# Reading an Antibody Interface on a C-Type Cytochrome

Target, a C-type cytochrome from Alphaproteobacteria: MQKVILCVMAGLLGACDGSQSDNERTVLLPPTPAQIAFAEDAMPTNENLSEKYDRSCRACHSLVDAAAPLTGHSAAWKIRLDARDWEGLLASTRNGFNAMPINGYCNDCSDDDLNGLIEFMSGETKP

Starting binder, an antibody Fv with a heavy and a light chain, each numbered sequentially: VH: DVQLKQSGPGLVQPSQSLSITCTVSGFSLSTSVIHWVRQSPGKGLEWLGVITLFGNTQYNAAFISRLTISKDNSKSQVFFKMNSLQANDTGIYYCGRPYWIEAIEYWGQGTSVTVSS VL: DIQMTQTTSSLSASLGDRVTISCRASQDVGVFLNWYQQKPDGTVKLLIYYTSYLQSGVPSRFSGSGSGTDYSLTISNLEQEDIATYFCQQSWSTTWTFGGGTKLEIK

Predicted structure:
């Protein structure tokens, strides 16, 4: 029995070796069915953020068709973080951006709330 | 299969309104975003606006005074209306659907519009 | 608005050639640069997104590169079906803008 078999079966050959791709298994690809299913069901564990996510960000970021970076699709979020950094993402949320409305529909979210929501959706940590 | 089928008049008189219906299939309009783009001989491709899954719109500032985009999710239809057409509005008008990125992955077939007196 | 400039409006090349189409932005648009192909019958498809990623179903002879304000689309082995007009587009800002297009012809 080999762990390599699981890596081959999962299509993560380069990532399963643990030394693949100078860093990131964050190659930008369309969301996989597993990533789409994750985004549809994922919720923050914090109760305050869970309530706010459910009534705001989730409307778009849980749906692949909404042309927004999908919750848990790390590569898509990393593209935006590399381009605009954390402060830029927060500003885009506050001011609206493309199809994303002002405050991401969370008019009562504090900056701490938005930072936590961005951490949840992106899988990244605020610097 | 994802399809965006467009209908509407091909010839419009000056100062009249243009109405195009984009009928979608193979995906749900209630969870999707639809963009409108036109191509004109003088200006090439121009982004006109977008309607979100909630029915909110954003328009190119150059068109905001005469453009209305709306939809009916139950009919899978997006409606494009532009008022006060002039000769330089002659062109091909497209509806388009992004999927997971900020780009139009699926395009309607286009509606050729000629504005002449 | 961010202006996108394709200074070459028309380009002729031979089958098998390597062709490069240029696009310049009036400001830094980062990776938010896409390429579209419009066939003579008016059908449009996405070729390249985020500067260099190939859309599903697009032949590998297409590639994109660039950063900042200067971007290019390359076709490495020109085929008859590549007769089309090619547009760049930025999605950095809320108002998307397109280059003027480069019409590719086979001589």
């Amino acid at each position: 029995m080999q762990k390599v078999i699981l890596c081959v079966m999962a299509g993560l050959l380069g990532a399963c070796d643990g030394s693949q791709s100078d860093n990131e298994r964050t190659v930008l690809l369309p969301p996989t069915p597993a990533q789409i299913a994750f985004a549809e069901d994922a919720m923050p564990t914090n109760e305050n953020l869970s309530e706010k996510y459910d009534r705001s960000c989730r409307a778009c970021h849980s749906l692949v068709d909404a042309a927004a970076p999908l919750t848990g699709h790390s590569a898509a979020w990393k593209i935006r973080l590399d381009a605009r950094d954390w402060e830029g993402l927060l500003a885009s949320t506050r001011n609206g951006f493309n199809a994303m409305p002002i405050n991401g529909y969370c008019n009562d979210c504090s900056d701490d709330d938005l930072n936590g929501l961005i951490e949840f959706m992106s899988g990244e940590t605020k610097p | 299969d994802v399809q965006l089928k467009q209908s509407g008049p091909g010839l419009v008189q000056p100062s009249q309104s243009l109405s195009i219906t984009c009928t979608v299939s193979g995906f749900s309009l209630s969870t999707s975003v639809i963009h409108w783009v036109r191509q004109s001989p003088g200006k090439g491709l121009e982004w006109l606006g977008v309607i979100t899954l909630f029915g909110n719109t954003q328009y190119n500032a150059a068109f905001i005074s005469r453009l209305t985009i709306s939809k009916d999710n139950s009919k899978s239809q997006v409606f494009f209306k532009m008022n006060s057409l002039q000769a330089n509005d002659t062109g091909i008008y497209y509806c388009g659907r992004p999927y997971w990125i900020e780009a139009i992955e699926y395009w309607g077939q286009g509606t050729s519009v000629t504005v002449s007196s | 608005d961010i202006q996108m400039t394709q200074t070459t409006s028309s380009l002729s090349a031979s089958l098998g050639d390597r062709v490069t189409i240029s696009c310049r932005a009036s400001q830094d648009v980062g990776v938010f640069l896409n390429w579209y192909q419009q066939k003579p019958d008016g059908t449009v498809k996405l070729l390249i997104y985020y500067t260099s990623y190939l859309q599903s179903g697009v032949p590998s002879r297409f590639s994109g590169s660039g950063s900042g304000t200067d971007y290019s689309l390359t076709i490495s082995n020109l085929e008859q079906e590549d007769i089309a007009t090619y547009f760049c587009q930025q999605s950095w800002s809320t108002t998307w803008t397109f280059g003027g297009g480069t019409k590719l012809e086979i001589k």

Every statement here about structure or binding rests on computational prediction; nothing has been measured.

## Light chain: CDR-L3 and the framework

Trial 1 enters light T94L, binder against the target: a large predicted regression from the current lead, which here is the starting design. Thr94 sits in CDR-L3 and only grazes the target's Phe97 and Asn98. Leu94 cannot be placed with confidence. One likely reason is that leucine gives up a small polar group beside a polar asparagine. The lead stays.

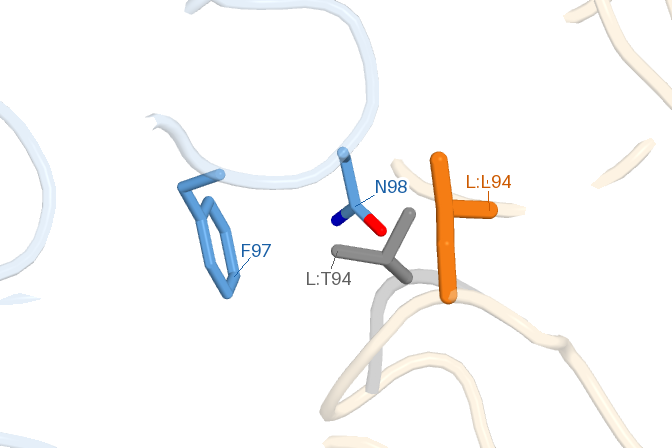
Light T94L beside the target's Phe97 and Asn98, with the old side chain gray, the new one orange and the target blue. Each close-up shows one of several predicted models, with close polar atoms joined by dashes; the description keeps to bonds found in a majority of the models.

Trial 2 logs light Y49M. Predicted affinity for the target: worsened. Tyr49, a framework residue, lightly touches the target's Leu28 and Pro30, and Met49 holds no lasting contact. Light Tyr53 picks up Leu29 and Pro30, but heavy Tyr99 loses Val64 and heavy Trp100 loses Leu29. The loss of a broad aromatic ring next to nonpolar residues may be what costs binding. The lead stays.

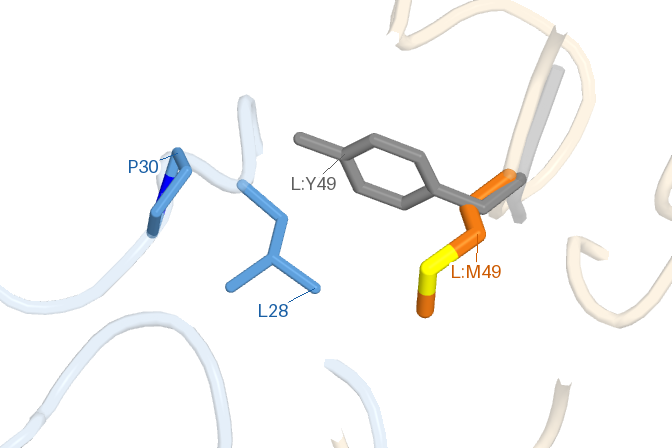
Light Y49M beside the target's Leu28 and Pro30.

## Heavy chain: CDR-H3 and CDR-H2

In trial 3, heavy P98I + heavy E102N + light Y49F may render the binder far less potent at binding the target than the current lead, by prediction. In CDR-H3, Pro98 packs against the target's Ala67 and Glu102 forms a salt bridge with its Arg80; light Tyr49 makes the faint contacts already described. None of the three replacements is positioned confidently. Asparagine has no charge to pair with Arg80, a plausible part of the loss, though the trial cannot divide the blame. The lead stays.

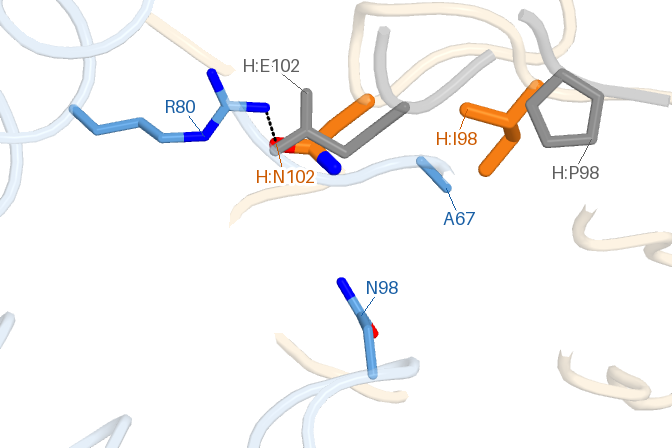
Heavy P98I + E102N beside the target's Ala67, Arg80 and Asn98.

It is the heavy T52N + F54L variant whose binding is assessed in trial 4, and that binding is predicted to be stronger than that of the current lead. Both positions lie in CDR-H2. Thr52 packs on the target's Ala99, while the Asn52 side chain hydrogen-bonds to that residue's backbone. Leu54 keeps the contacts of Phe54 with Ala59 and Tyr105. The new polar contact may help, but the mutations arrive together and neither earns sole credit. This variant becomes the lead.

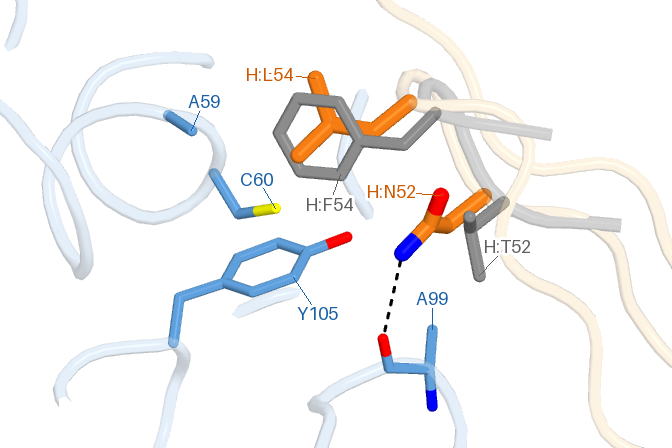
Heavy T52N + F54L beside the target's Ala59, Cys60, Ala99 and Tyr105.

If heavy F27Y + L54D + Y99G is engineered into this binder in trial 5, the target is expected to find it a looser partner. Tyr27, in CDR-H1, still only skims the target's Asp65, as Phe27 does. Asp54 replaces packing on Ala59 and Tyr105 with a hydrogen bond to Tyr105. Gly99 keeps a backbone-to-backbone hydrogen bond with Ala67 but loses the packing of Tyr99 on Val64 and Asp65. Heavy Trp100 gains contacts with Ala76 and Arg80, while light Tyr50 and Tyr53 both lose Leu28. Glycine has no side chain to pack, which probably contributes, though the effects are not separated. The lead stays.

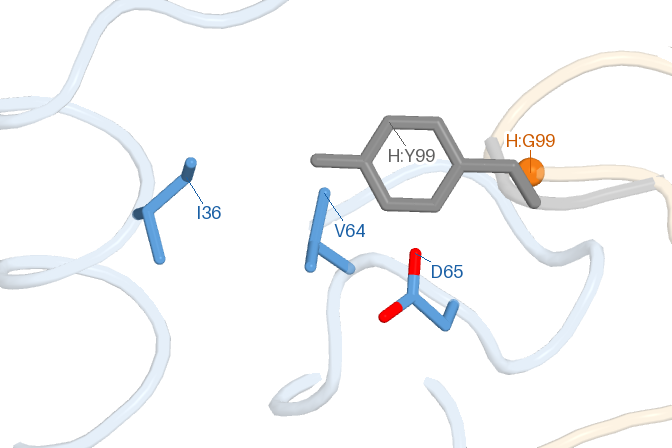
Heavy Y99G beside the target's Ile36, Val64 and Asp65.

## CDR-H1, CDR-L3 and the far side of CDR-H2

From what the model says in trial 6, heavy S32R + light W92L likely diminishes binding. Ser32, in CDR-H1, hydrogen-bonds to the target's Asp65; Arg32 packs on that residue and forms a salt bridge with it. At the same time heavy Arg97 loses its own salt bridge to Asp65, so the new charge may replace an interaction instead of adding one. In CDR-L3, Leu92 keeps the backbone hydrogen bond to Arg84 but loses the packing of Trp92 on Ala83 and Arg84. Which mutation matters more is unresolved. The lead stays.

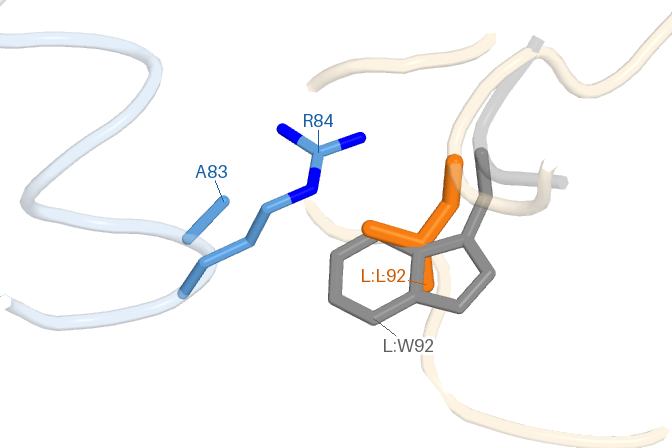
Light W92L beside the target's Ala83 and Arg84.

Trial 7 enters heavy F27I + N56D + Q58N, binder against the target: a predicted improvement on the current lead. Ile27 loses the faint touch on the target's Asp65. In CDR-H2, Asp56 keeps both the hydrogen bond and the packing that Asn56 has with Tyr105. Gln58 merely brushes Asn98, whereas the shorter Asn58 side chain hydrogen-bonds to its backbone. Heavy Asn52 also gains a hydrogen bond to Tyr105. The extra polar contacts plausibly help, but the three mutations share the result. This variant becomes the lead.

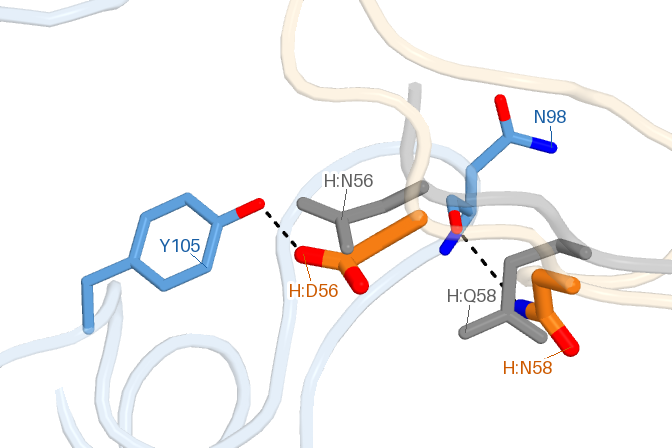
Heavy N56D + Q58N beside the target's Asn98 and Tyr105.

## Charge and packing across both chains

Trial 8 logs heavy E102D. Predicted affinity for the target: maintained. Glu102 and Asp102 both form a salt bridge with the target's Arg80. The two side chains differ in length but share a negative charge, which is probably what counts here. The lead stays.

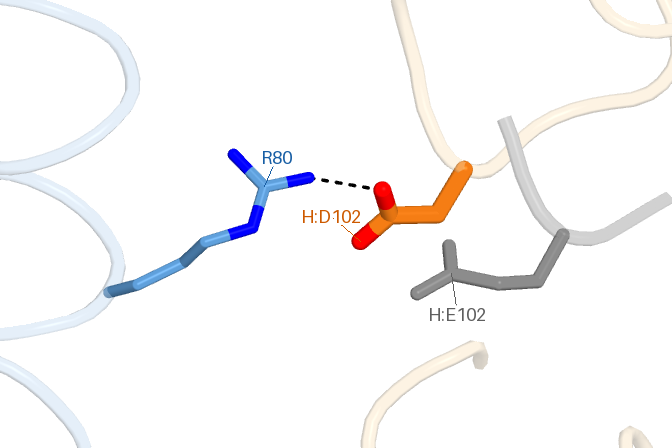
Heavy E102D beside the target's Arg80.

In trial 9, heavy V50A + light S91N may render the binder about equally potent at binding the target, again by prediction. Val50, in CDR-H2, packs on the target's Ala99; the smaller Ala50 does not do so steadily. In CDR-L3, Ser91 grazes Arg84 and Phe97, and Asn91 only Arg84. Heavy Thr31 and Arg97 gain hydrogen bonds to Asp65, while light Thr94 loses its contacts with Phe97 and Asn98. Gains and losses may simply offset. The lead stays.

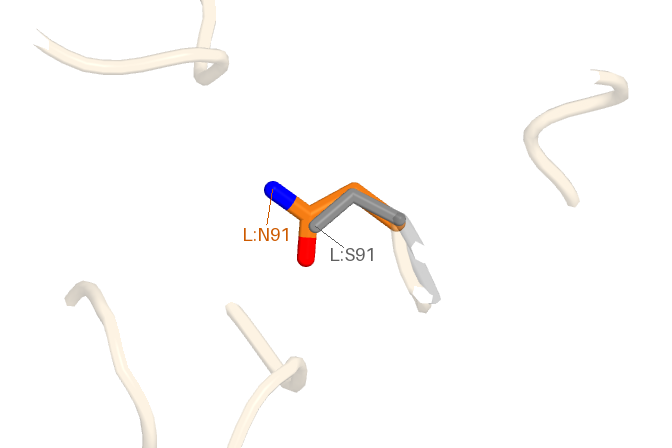
Light S91N, with no target residue close enough to be drawn.

It is the light Y50F + Y53I + S93R variant whose binding is assessed in trial 10, and that binding is predicted to be on par with that of the current lead. In CDR-L2, Phe50 keeps the packing of Tyr50 on the target's Leu28 and Ile79 but loses the hydrogen bond to Arg80. Ile53 packs on Leu28 just as Tyr53 does. In CDR-L3, Arg93 only skims Phe97 and Asn98. The retained nonpolar packing may explain the steady result. The lead stays.

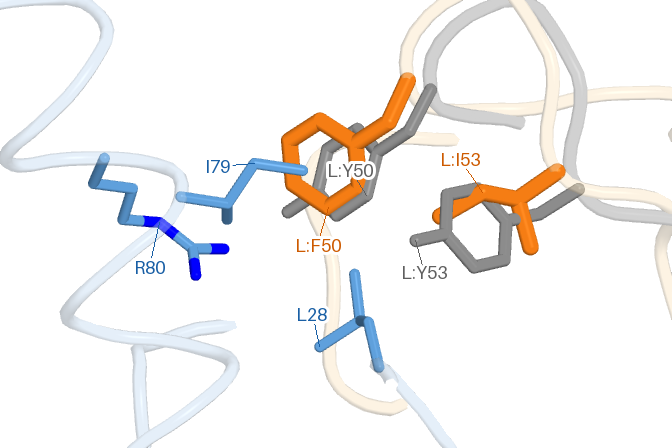
Light Y50F + Y53I beside the target's Leu28, Ile79 and Arg80.

If heavy D56M is engineered into this binder in trial 11, the target is expected to find it an essentially unchanged partner. Asp56 hydrogen-bonds to the target's Tyr105 and packs on it. Met56 gives up the hydrogen bond, keeps the packing and adds Pro101. Nonpolar contact seems able to stand in for the polar one. The lead stays.

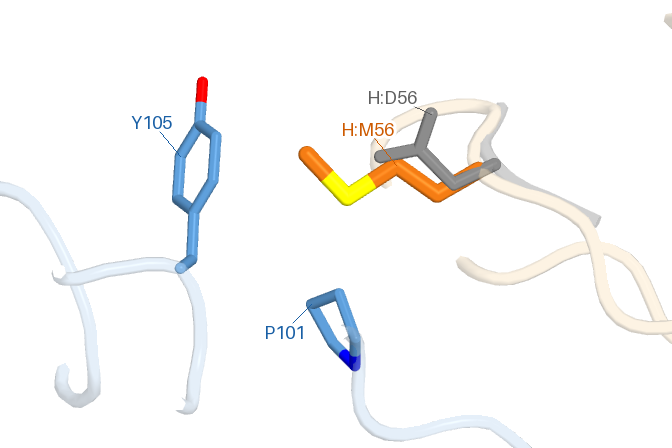
Heavy D56M beside the target's Pro101 and Tyr105.

## Light-chain aromatics and the CDR-H3 arginine

From what the model says in trial 12, light W96Q likely enhances binding. Trp96, in CDR-L3, packs on the target's Asn98, and Gln96 makes no lasting contact. Heavy Thr31 gains a hydrogen bond to Asp65, and heavy Val33 gains packing on Ala67 and Ala99; light Thr94 loses contacts with Phe97 and Asn98. The mutation stands alone, so the predicted gain belongs to it, but the contacts do not clearly explain why. This variant becomes the lead.

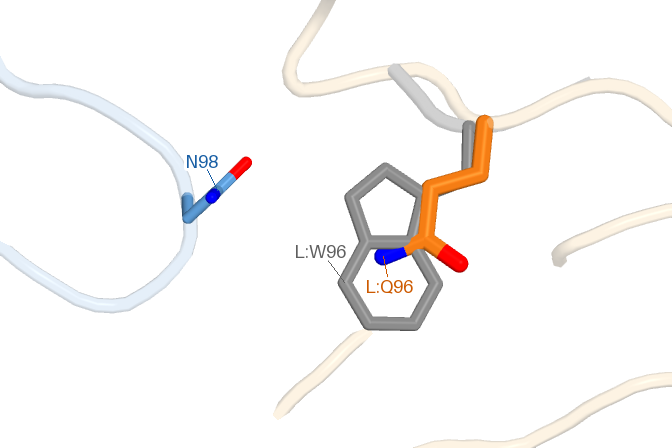
Light W96Q beside the target's Asn98.

Trial 13 enters heavy L54V + heavy R97G + light F32Y, binder against the target: a large predicted regression from the current lead. Val54 still packs on the target's Tyr105. Gly97 loses both the packing and the salt bridge that Arg97 makes with Asp65. In CDR-L1, Tyr32 keeps Ala83 and gains packing and a hydrogen bond with Arg84, but gives up Ile79 and Arg80. The missing positive charge opposite Asp65 is a likely contributor, though not an isolated one. The lead stays.

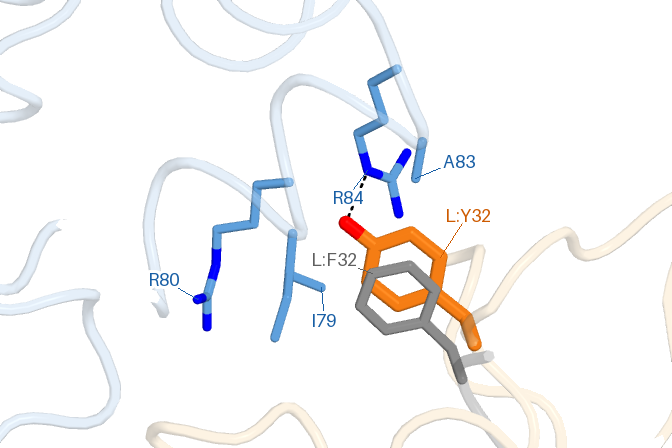
Light F32Y beside the target's Ile79, Arg80, Ala83 and Arg84.

Trial 14 logs light Y50F + W92T. Predicted affinity for the target: worsened. Phe50 again keeps Leu28 and Ile79 and loses the hydrogen bond to the target's Arg80. Thr92 keeps the backbone hydrogen bond to Arg84 but loses the packing of Trp92 on Ala83 and Arg84. Since Y50F also appears in trial 10 without a predicted loss, the missing tryptophan is the likelier cause, though the pair is not separated. The lead stays.

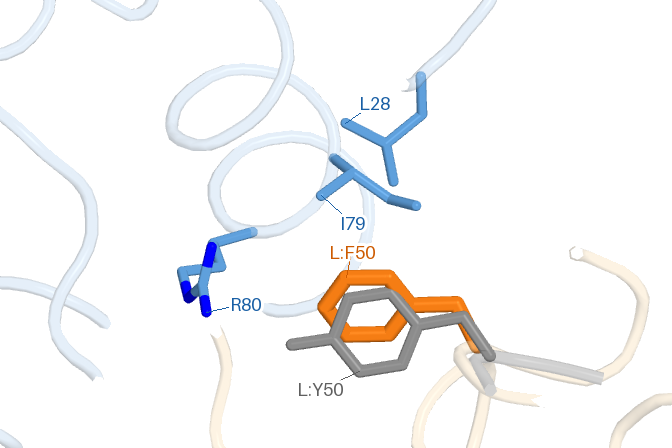
Light Y50F beside the target's Leu28, Ile79 and Arg80.

## The whole interface

The best design overall is the one from trial 12. It carries heavy F27I, T52N, F54L, N56D and Q58N with light W96Q, and is predicted to bind far better than the start.

Final design: VH: DVQLKQSGPGLVQPSQSLSITCTVSGISLSTSVIHWVRQSPGKGLEWLGVINLLGDTNYNAAFISRLTISKDNSKSQVFFKMNSLQANDTGIYYCGRPYWIEAIEYWGQGTSVTVSS VL: DIQMTQTTSSLSASLGDRVTISCRASQDVGVFLNWYQQKPDGTVKLLIYYTSYLQSGVPSRFSGSGSGTDYSLTISNLEQEDIATYFCQQSWSTTQTFGGGTKLEIK

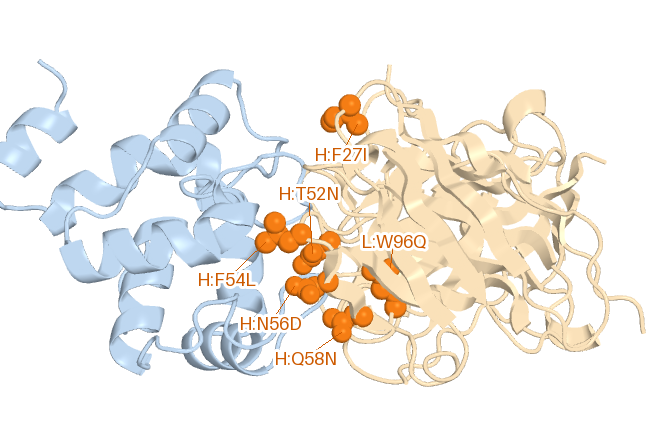
The whole final complex, target pale blue and binder pale orange, with side chains that differ from the start as orange spheres.

## What this target wants from a binder

The predictions favor a charged CDR-H3: a positive side chain at heavy 97 facing the target's Asp65, and a negative one at heavy 102 facing its Arg80, where Glu and Asp serve about equally. Heavy Pro98 and Tyr99 pack nearby, and replacing either coincides with weaker predicted binding, always alongside other mutations. Heavy Trp100 covers the target's Leu28 to Pro31 stretch and was never varied.

In CDR-H2, small polar side chains that reach the target's backbone look favorable: Asn at heavy 52 and heavy 58, each seen only in a group. Heavy 54 seems to suit leucine against Tyr105, while Asp there appears only in a weaker combination. Heavy 56 tolerates either Asp or Met.

On the light chain, the predictions favor keeping Trp92, since both replacements lose its packing and both combinations weaken. Positions 50 and 53 appear to need mainly nonpolar packing on Leu28. Tyr49 and Thr94 are best left alone, despite their slight contacts at the start, and Gln is preferred to Trp at 96. What to avoid, on this evidence, is removing the charges opposite Asp65 and Arg80, trimming large packing side chains, or judging a position only by how many contacts it makes.